# A nanobody on the helical face of an HPF/RaiA protein

The surface this nanobody covers is formed mainly by two helices of its target, an HPF/RaiA family ribosome-associated protein from Alteromonas. Aromatic side chains lie there beside an acidic patch that extends onto a neighbouring strand and loop. Nothing here is measured in a lab: every structure is computed, and each effect is judged from the predicted interface.

Target sequence: MHIKINSRDFSVTPALGKFIDEKMKFALSRYSQRIRVAELTLKDINGPRGGIDKQCTIKMKLNQFKTLVVEDTSEDAYESITACCQRAKRRIERHFNRARSQSRRPSHAQI

Starting nanobody: DVQLQASGGGSVQAGGSLRLSCVASQNISTFTFMGWYRQVPGSQRERVALIIDNMILYAGSVEGRFTISRDNAKNSIYLQMNNLKPEDSAVYYCRATSDRRYWGQGTQVTVSS

Predicted structure:
């Protein structure tokens, strides 16, 4: 699985880029052999007016020319990325395996 | 519906400390995104500190001075604010996300020089 990060009218800092990489790997690594490219795009859709304006789109390009797409928009890019990664996980799980139990339990990761 | 109740604001002198609390009406272990934002009148809310799954993130202006934490048994999220400065004066809001997104009502923090 190759991870690609795009931005449009939005700057991706090194800290944000590292966060995106970690969240996408955490969400999708179970299906890494079935995803050719996972592409995350960030866009600022409302600019200085504020509000719900940080749009995250994840495109999961699978083998055999199938693409799954999820999207989430929030006031904060970290929030939209987090929600979008969760939607991507649910979407790919539904595509390949509807009856699967929760895949990871980081039993010692809670604070 | 989930309700978030924020408290612990008040007035302190510069260099002082405050501890903010946010109590949720249901089990916070279901939240994947939670934290604190602040707002000065006329400005947008700004990120202060976040807990995202197993990660903690701070705004650069508060790193080293503020500590975010959670207590799942008390359904609570905390912000310990040390070495407060006048520029930390704002209304502080807690934020939580599960299947829906929630804001608490604000609590005022005022830091005098």
């Amino acid at each position: 699985m190759h991870i690609k990060i795009n931005s449009r009218d939005f700057s991706v800092t090194p800290a944000l880029g590292k966060f995106i990489d970690e969240k996408m790997k955490f969400a999708l690594s179970r299906y890494s052999q079935r995803i050719r490219v996972a592409e995350l795009t960030l866009k600022d859709i409302n600019g200085p007016r504020g509000g719900i304006d940080k749009q995250c789109t994840i495109k999961m390009k699978l083998n055999q020319f199938k693409t799954l797409v999820v999207e989430d928009t929030s006031e904060d890019a970290y929030e939209s990325i987090t929600a979008c990664c969760q939607r991507a996980k649910r979407r790919i799980e539904r595509h390949f395996n509807r009856a699967r139990s929760q895949s990871r339990r980081p039993s010692h990761a809670q604070i | 519906d989930v309700q978030l109740q924020a408290s612990g604001g008040g007035s302190v002198q510069a260099g002082g400390s405050l501890r903010l609390s946010c109590v949720a009406s249901q089990n916070i272990s279901t939240f994947t995104f939670m934290g604190w934002y602040r707002q000065v009148p006329g400005s947008q809310r700004e990120r202060v500190a976040l807990i995202i799954d197993n990660m903690i993130l701070y705004a650069g202006s508060v790193e080293g001075r503020f500590t975010i934490s959670r207590d799942n048994a008390k359904n609570s999220i905390y912000l310990q604010m040390n070495n407060l400065k006048p520029e930390d004066s704002a209304v502080y809001y807690c934020r939580a996300t599960s299947d829906r997104r929630y804001w608490g009502q604000g609590t005022q923090v005022t830091v005098s020089s």

Residues are numbered sequentially along each chain, not by an antibody scheme. Each step swaps residues in the binder and is compared with the running best, initially the starting design.

## The CDR3 arginines and the CDR2 side chains

Step 1 is R101->N. In CDR3, R101 forms salt bridges with target D72 and E79 and a hydrogen bond to the backbone of target T73. Predicted affinity decreases sharply. The complex can no longer be modelled with confidence, probably because asparagine has neither the charge nor the reach to join those acids.

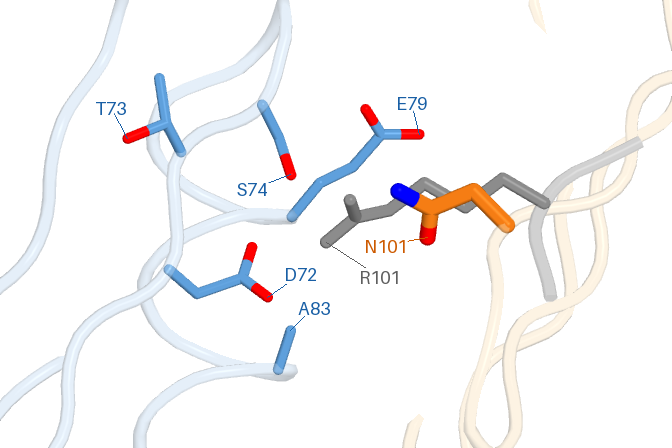
R101->N near target D72, T73 and E79, with the old side chain gray, the new one orange and target residues blue. Each close-up shows one of several predicted models, with close polar atoms joined by dashes; the text follows the consensus of the predictions, so the two can differ.

Step 2, I52->F/L57->T, changes two CDR2 residues that rest on target F19 and Y78, with I52 also touching target T82. The pair is predicted to be strongly deleterious, and no reliable binding arrangement emerges. Phenylalanine may crowd the site, or threonine may cover the rings poorly.

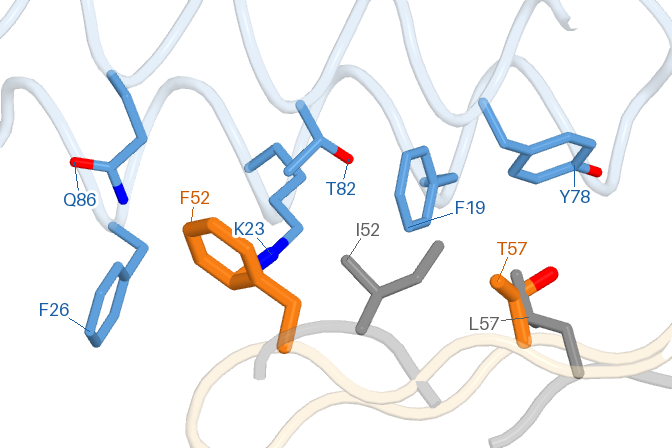
I52->F/L57->T near target F19, Y78 and T82.

Step 3 makes L57->P alone, replacing the leucine that lies against target F19 and Y78. Predicted affinity decreases. Proline keeps Y78 but misses F19, and the binder's framework Y37 loses its hydrogen bond to target D76. Reduced cover of F19 is a plausible cost in this background.

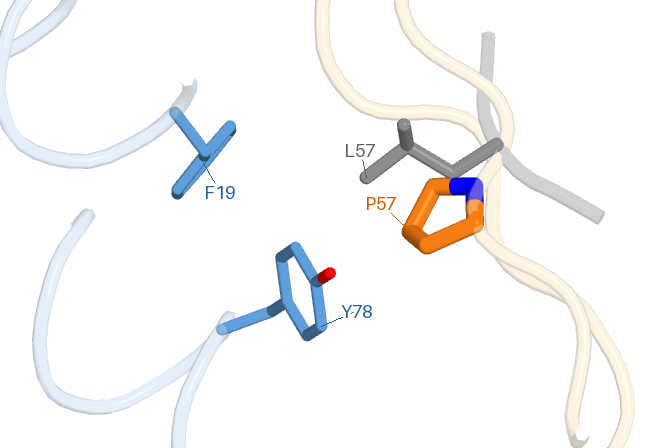
L57->P beside target F19 and Y78.

In step 4, R95->G removes a CDR3 side chain that pairs with target E79. This is predicted to be highly deleterious, leaving the binder's placement uncertain. The acidic patch seems to need this positive charge too, although glycine may also loosen the loop.

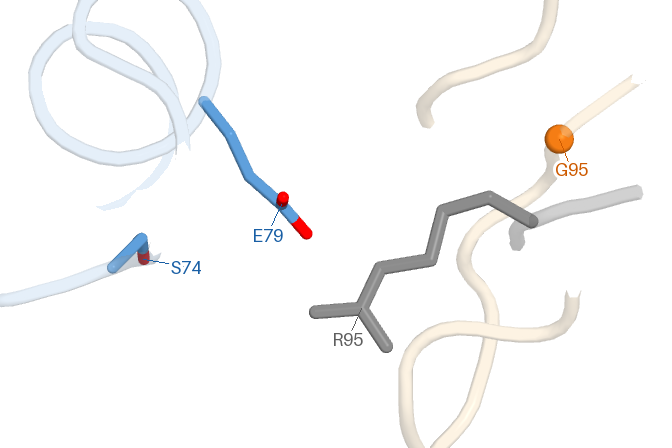
R95->G near target S74 and E79.

Step 5 is I56->L/R101->E. I56 in CDR2 has no consistent target contact, while R101 bridges target D72 and E79. Predicted affinity decreases steeply, and the model finds no convincing complex. A glutamate among acids is the likely problem, consistent with step 1, though I56->L is not tested separately.

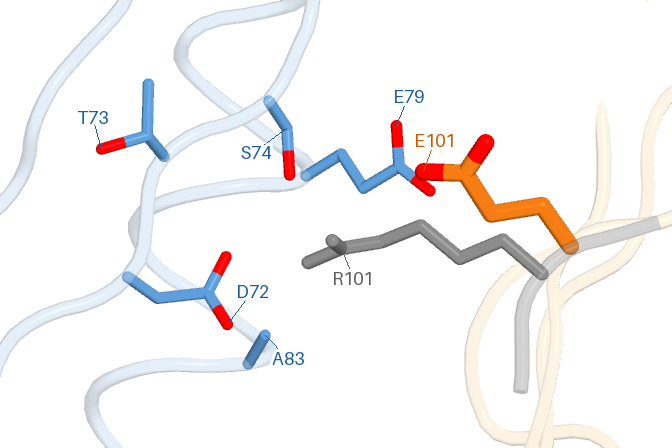
R101->E near target D72, T73 and E79.

## CDR1 and its neighbouring loops

Step 6, T32->L/F33->Y, alters CDR1, where T32 hydrogen-bonds to target Q86 and F33 lies against target Y78 and E79. The combination is predicted to be beneficial and becomes the running best. L32 touches target A83 and Q86, Y33 touches target E79 and T82, and binder Y37 shifts its hydrogen bond from target D76 to E79. A closer fit along the helix may explain the gain, but neither swap can claim it alone.

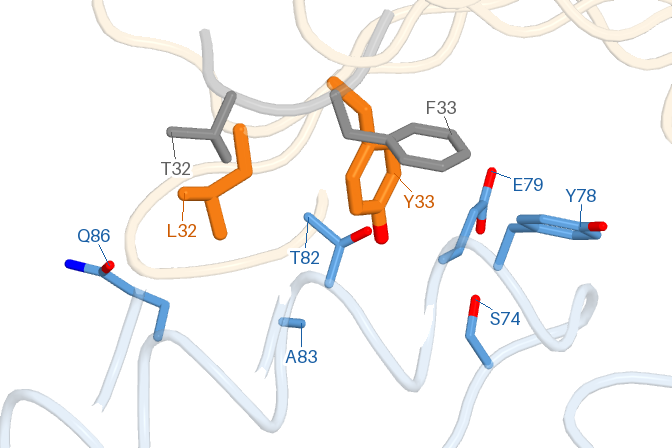
T32->L/F33->Y near target Y78, E79, T82, A83 and Q86.

Step 7 tries S98->V at a CDR3 position with no steady hold on the target. The swap is predicted to be neutral and is not carried forward. Valine only grazes target R90, presumably too lightly to matter.

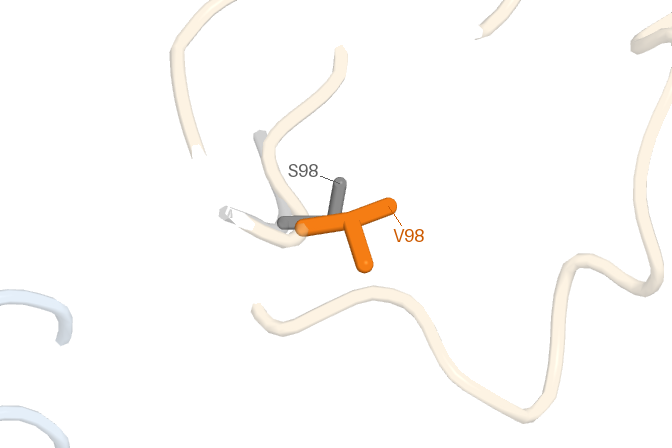
S98->V, with no target residue close enough to be drawn.

Step 8 is M55->F/L57->P, both in CDR2. In the running best, M55 touches target F19 and Y78, and L57 touches Y78. Predicted affinity increases, and both swaps are kept. F55 lies against target F19 and E22, while P57 retains Y78. Elsewhere, binder Y33 gains a hydrogen bond to target E79, and framework R47 settles against target D76 and Y78.

Proline alone was unfavourable in step 3, so context matters. Phenylalanine may supply the cover of F19 that proline cannot, but it is never tested alone, and CDR1 has also changed since then.

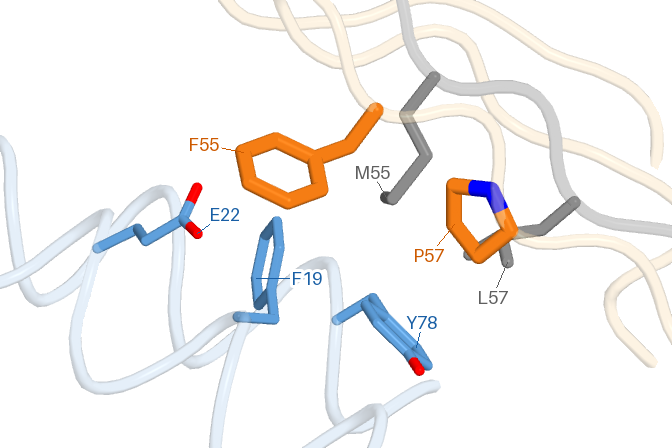
M55->F/L57->P beside target F19, E22 and Y78.

Step 9, Y33->N/P57->L, replaces the tyrosine that hydrogen-bonds to target E79 and touches T82, along with the proline on target Y78. A large decrease in predicted affinity follows, with no dependable model of the complex. Asparagine may be too short to stand in for the ring, and the restored leucine may also contribute.

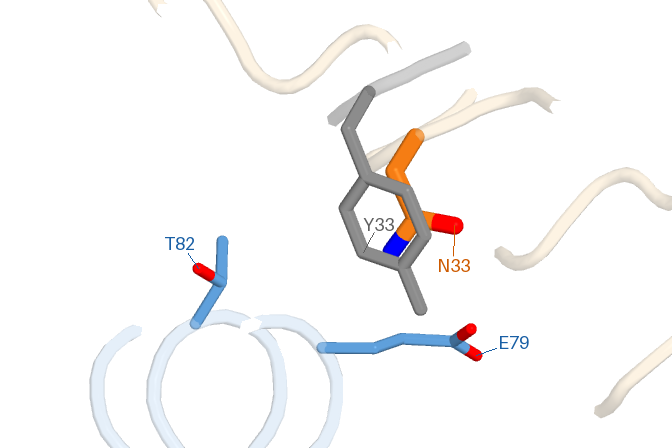
Y33->N near target E79 and T82.

## The binder face over target Y78, E79 and Q86

Step 10 is Y33->I/L50->W. Y33 holds target E79 and T82, whereas L50 in CDR2 only brushes target D76, Y78 and E79. The pair is predicted to be strongly deleterious. Tryptophan now presses on those same residues, and isoleucine keeps the packing of Y33 without its hydrogen bond. Binder Y37 also loses E79. Added bulk apparently does not make up for the lost polar partners of this glutamate.

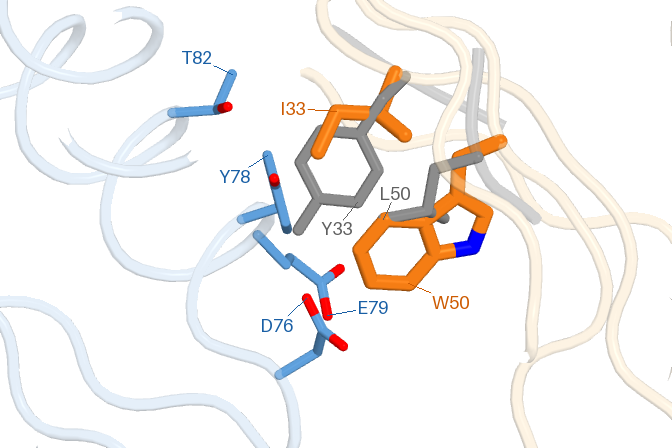
Y33->I/L50->W near target D76, Y78, E79 and T82.

In step 11, Y33->R/I52->L changes that same tyrosine and the isoleucine on target F19, Y78 and T82. Predicted affinity decreases greatly. R33 touches target E79 and A83 but hydrogen-bonds to Q86, L52 misses target F19, and binder R101 loses its salt bridge to E79. A positive charge near an acid need not pair with it, and either swap could be disturbing the fit.

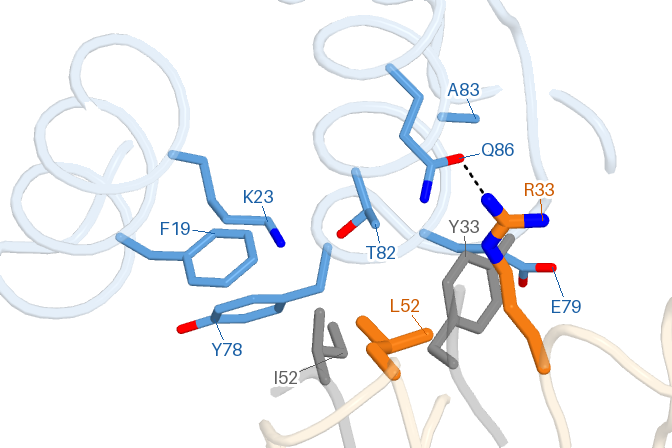
Y33->R/I52->L near target F19, Y78, E79, T82 and Q86.

Step 12, L32->F/P57->L, replaces the residues resting on target Q86 and Y78, respectively. The result is predicted to be highly deleterious. F32 spreads over target T82, A83 and Q86, and L57 keeps Y78, but binder I52 loses Y78 and framework packing on target G50 and D76 disappears. One of the larger side chains may shift the whole binder.

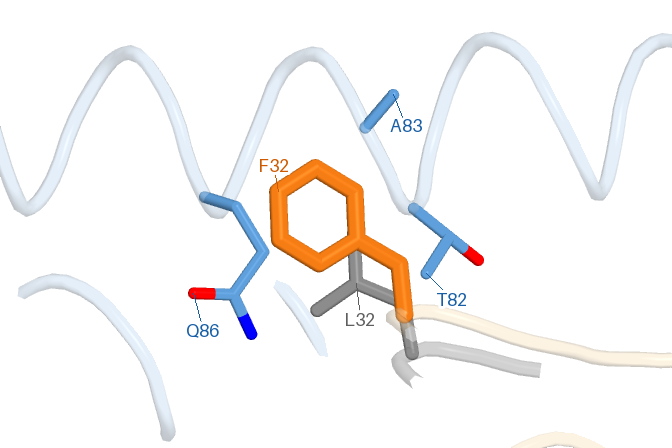
L32->F beside target T82, A83 and Q86.

Step 13 is L50->Y/I52->V. L50 skims target D76, Y78 and E79, while I52 sits on target F19, Y78 and T82. Predicted affinity decreases sharply, and the binder cannot be placed reliably. Tyrosine may be too bulky here, or valine too short.

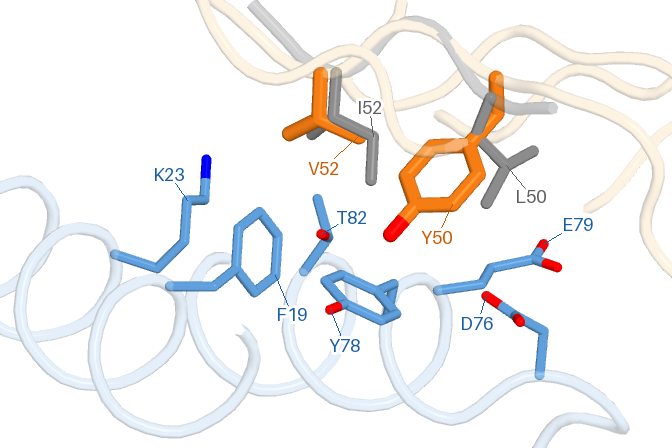
L50->Y/I52->V near target F19, D76, Y78, E79 and T82.

Step 14, L32->H/D53->E, changes the leucine on target Q86 and the CDR2 aspartate paired with target K23. These swaps are predicted to be strongly deleterious. Yet H32 still touches Q86 and E53 still forms the salt bridge, so the contacts do not explain the loss.

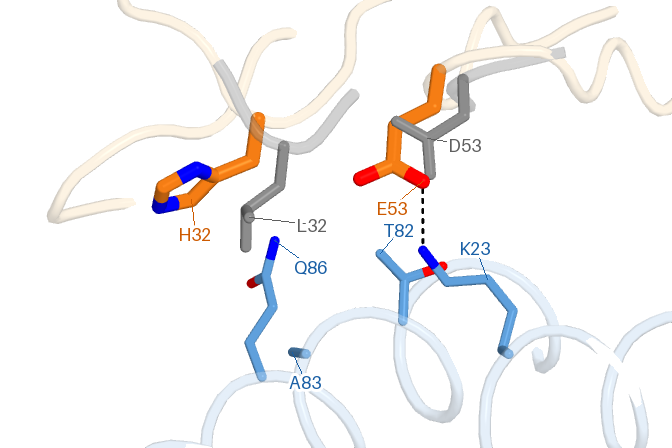
L32->H/D53->E near target K23 and Q86.

## Around the acidic patch and the adjoining helices

Step 15 makes T97->A in CDR3, where the threonine by now only grazes target E79. The swap is predicted to be beneficial and joins the running best. Alanine has no steady target contact, but binder R101 regains its hydrogen bond to the backbone of target T73. The smaller residue may help indirectly by letting the loop settle.

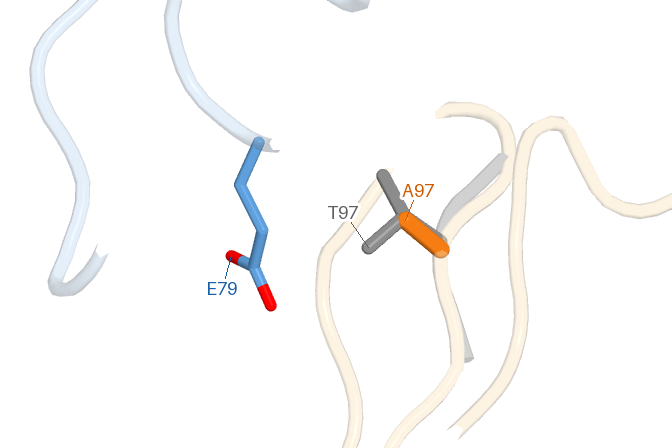
T97->A near target E79.

Step 16 is L32->S/L50->F, replacing the leucine on target Q86 and the one lightly touching target D76, Y78 and E79. Predicted affinity decreases. S32 hydrogen-bonds to Q86, while F50 makes only faint contact. Binder R45 gains a salt bridge to target E75, but R95 loses its own, and both R95 and Y37 stop packing on target E79. The new polar contacts seem not to repay a looser hold on E79.

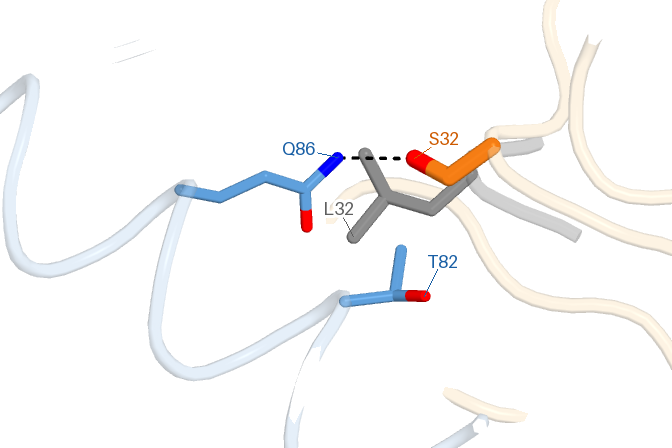
L32->S near target T82 and Q86.

Step 17 repeats S98->V, now beside A97, with the serine still making no lasting target contact. Predicted affinity is essentially unchanged, so the running best stands. Valine does not engage the target either, suggesting that this position lies outside the working interface.

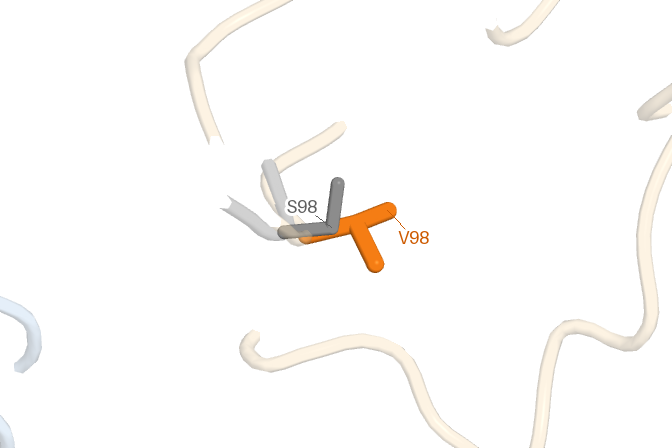
S98->V, shown without target residues because none lies close enough.

Step 18 makes I52->T alone, at the contact with target F19, Y78 and T82. It is predicted to be deleterious. Threonine keeps T82 and hydrogen-bonds to target K23, but leaves both aromatic rings, and binder R101 loses its bond to target T73. Nonpolar cover of the rings appears more valuable here than the new hydrogen bond.

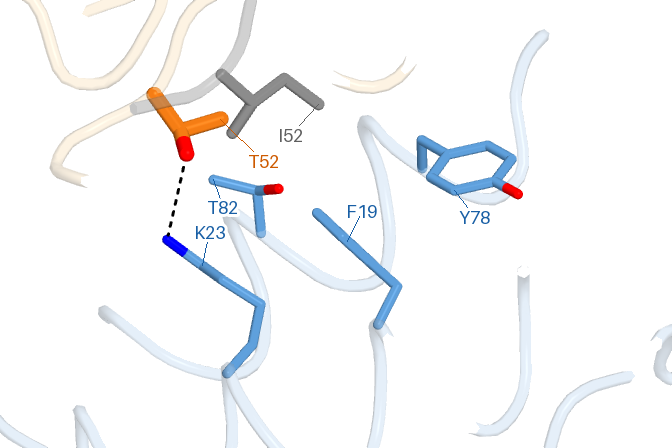
I52->T near target F19, K23, Y78 and T82.

## What this target wants from a binder

The overall best design comes from step 15 and carries T32->L/F33->Y/M55->F/L57->P/T97->A. Its interface is modelled with confidence, and its predicted affinity is far higher than that of the start.

Final nanobody: DVQLQASGGGSVQAGGSLRLSCVASQNISTFLYMGWYRQVPGSQRERVALIIDNFIPYAGSVEGRFTISRDNAKNSIYLQMNNLKPEDSAVYYCRAASDRRYWGQGTQVTVSS

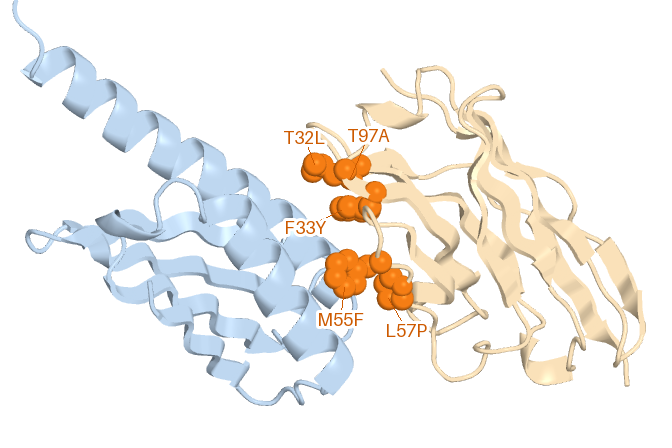
The whole final complex, with the target pale blue, the binder pale orange and side chains that differ from the start as orange spheres.

At the acidic patch, the predictions favor long, positive side chains: binder R95 for target E75 and E79, and R101 for target D72 and E79. The best design also surrounds E79 with hydrogen bonds from binder Y33 and Y37, and pairs binder R47 with target D76 and binder D53 with target K23, though these contacts are not tested singly.

Over target F19, Y78 and T82, the predictions favor nonpolar side chains of fitting shape: isoleucine at binder position 52, and phenylalanine at 55 together with proline at 57. In CDR1 they favor leucine at 32, against target Q86, together with tyrosine at 33. Alanine suits position 97, while serine and valine serve equally at 98.

The predictions argue most clearly against removing either CDR3 arginine or putting a polar threonine at 52. They also discourage aromatic residues at 50 and replacements for Y33, with the caution that those swaps always come paired with another. On this surface, a new contact is a poor predicted bargain when it costs the hold on target E79 or the cover of the aromatic rings.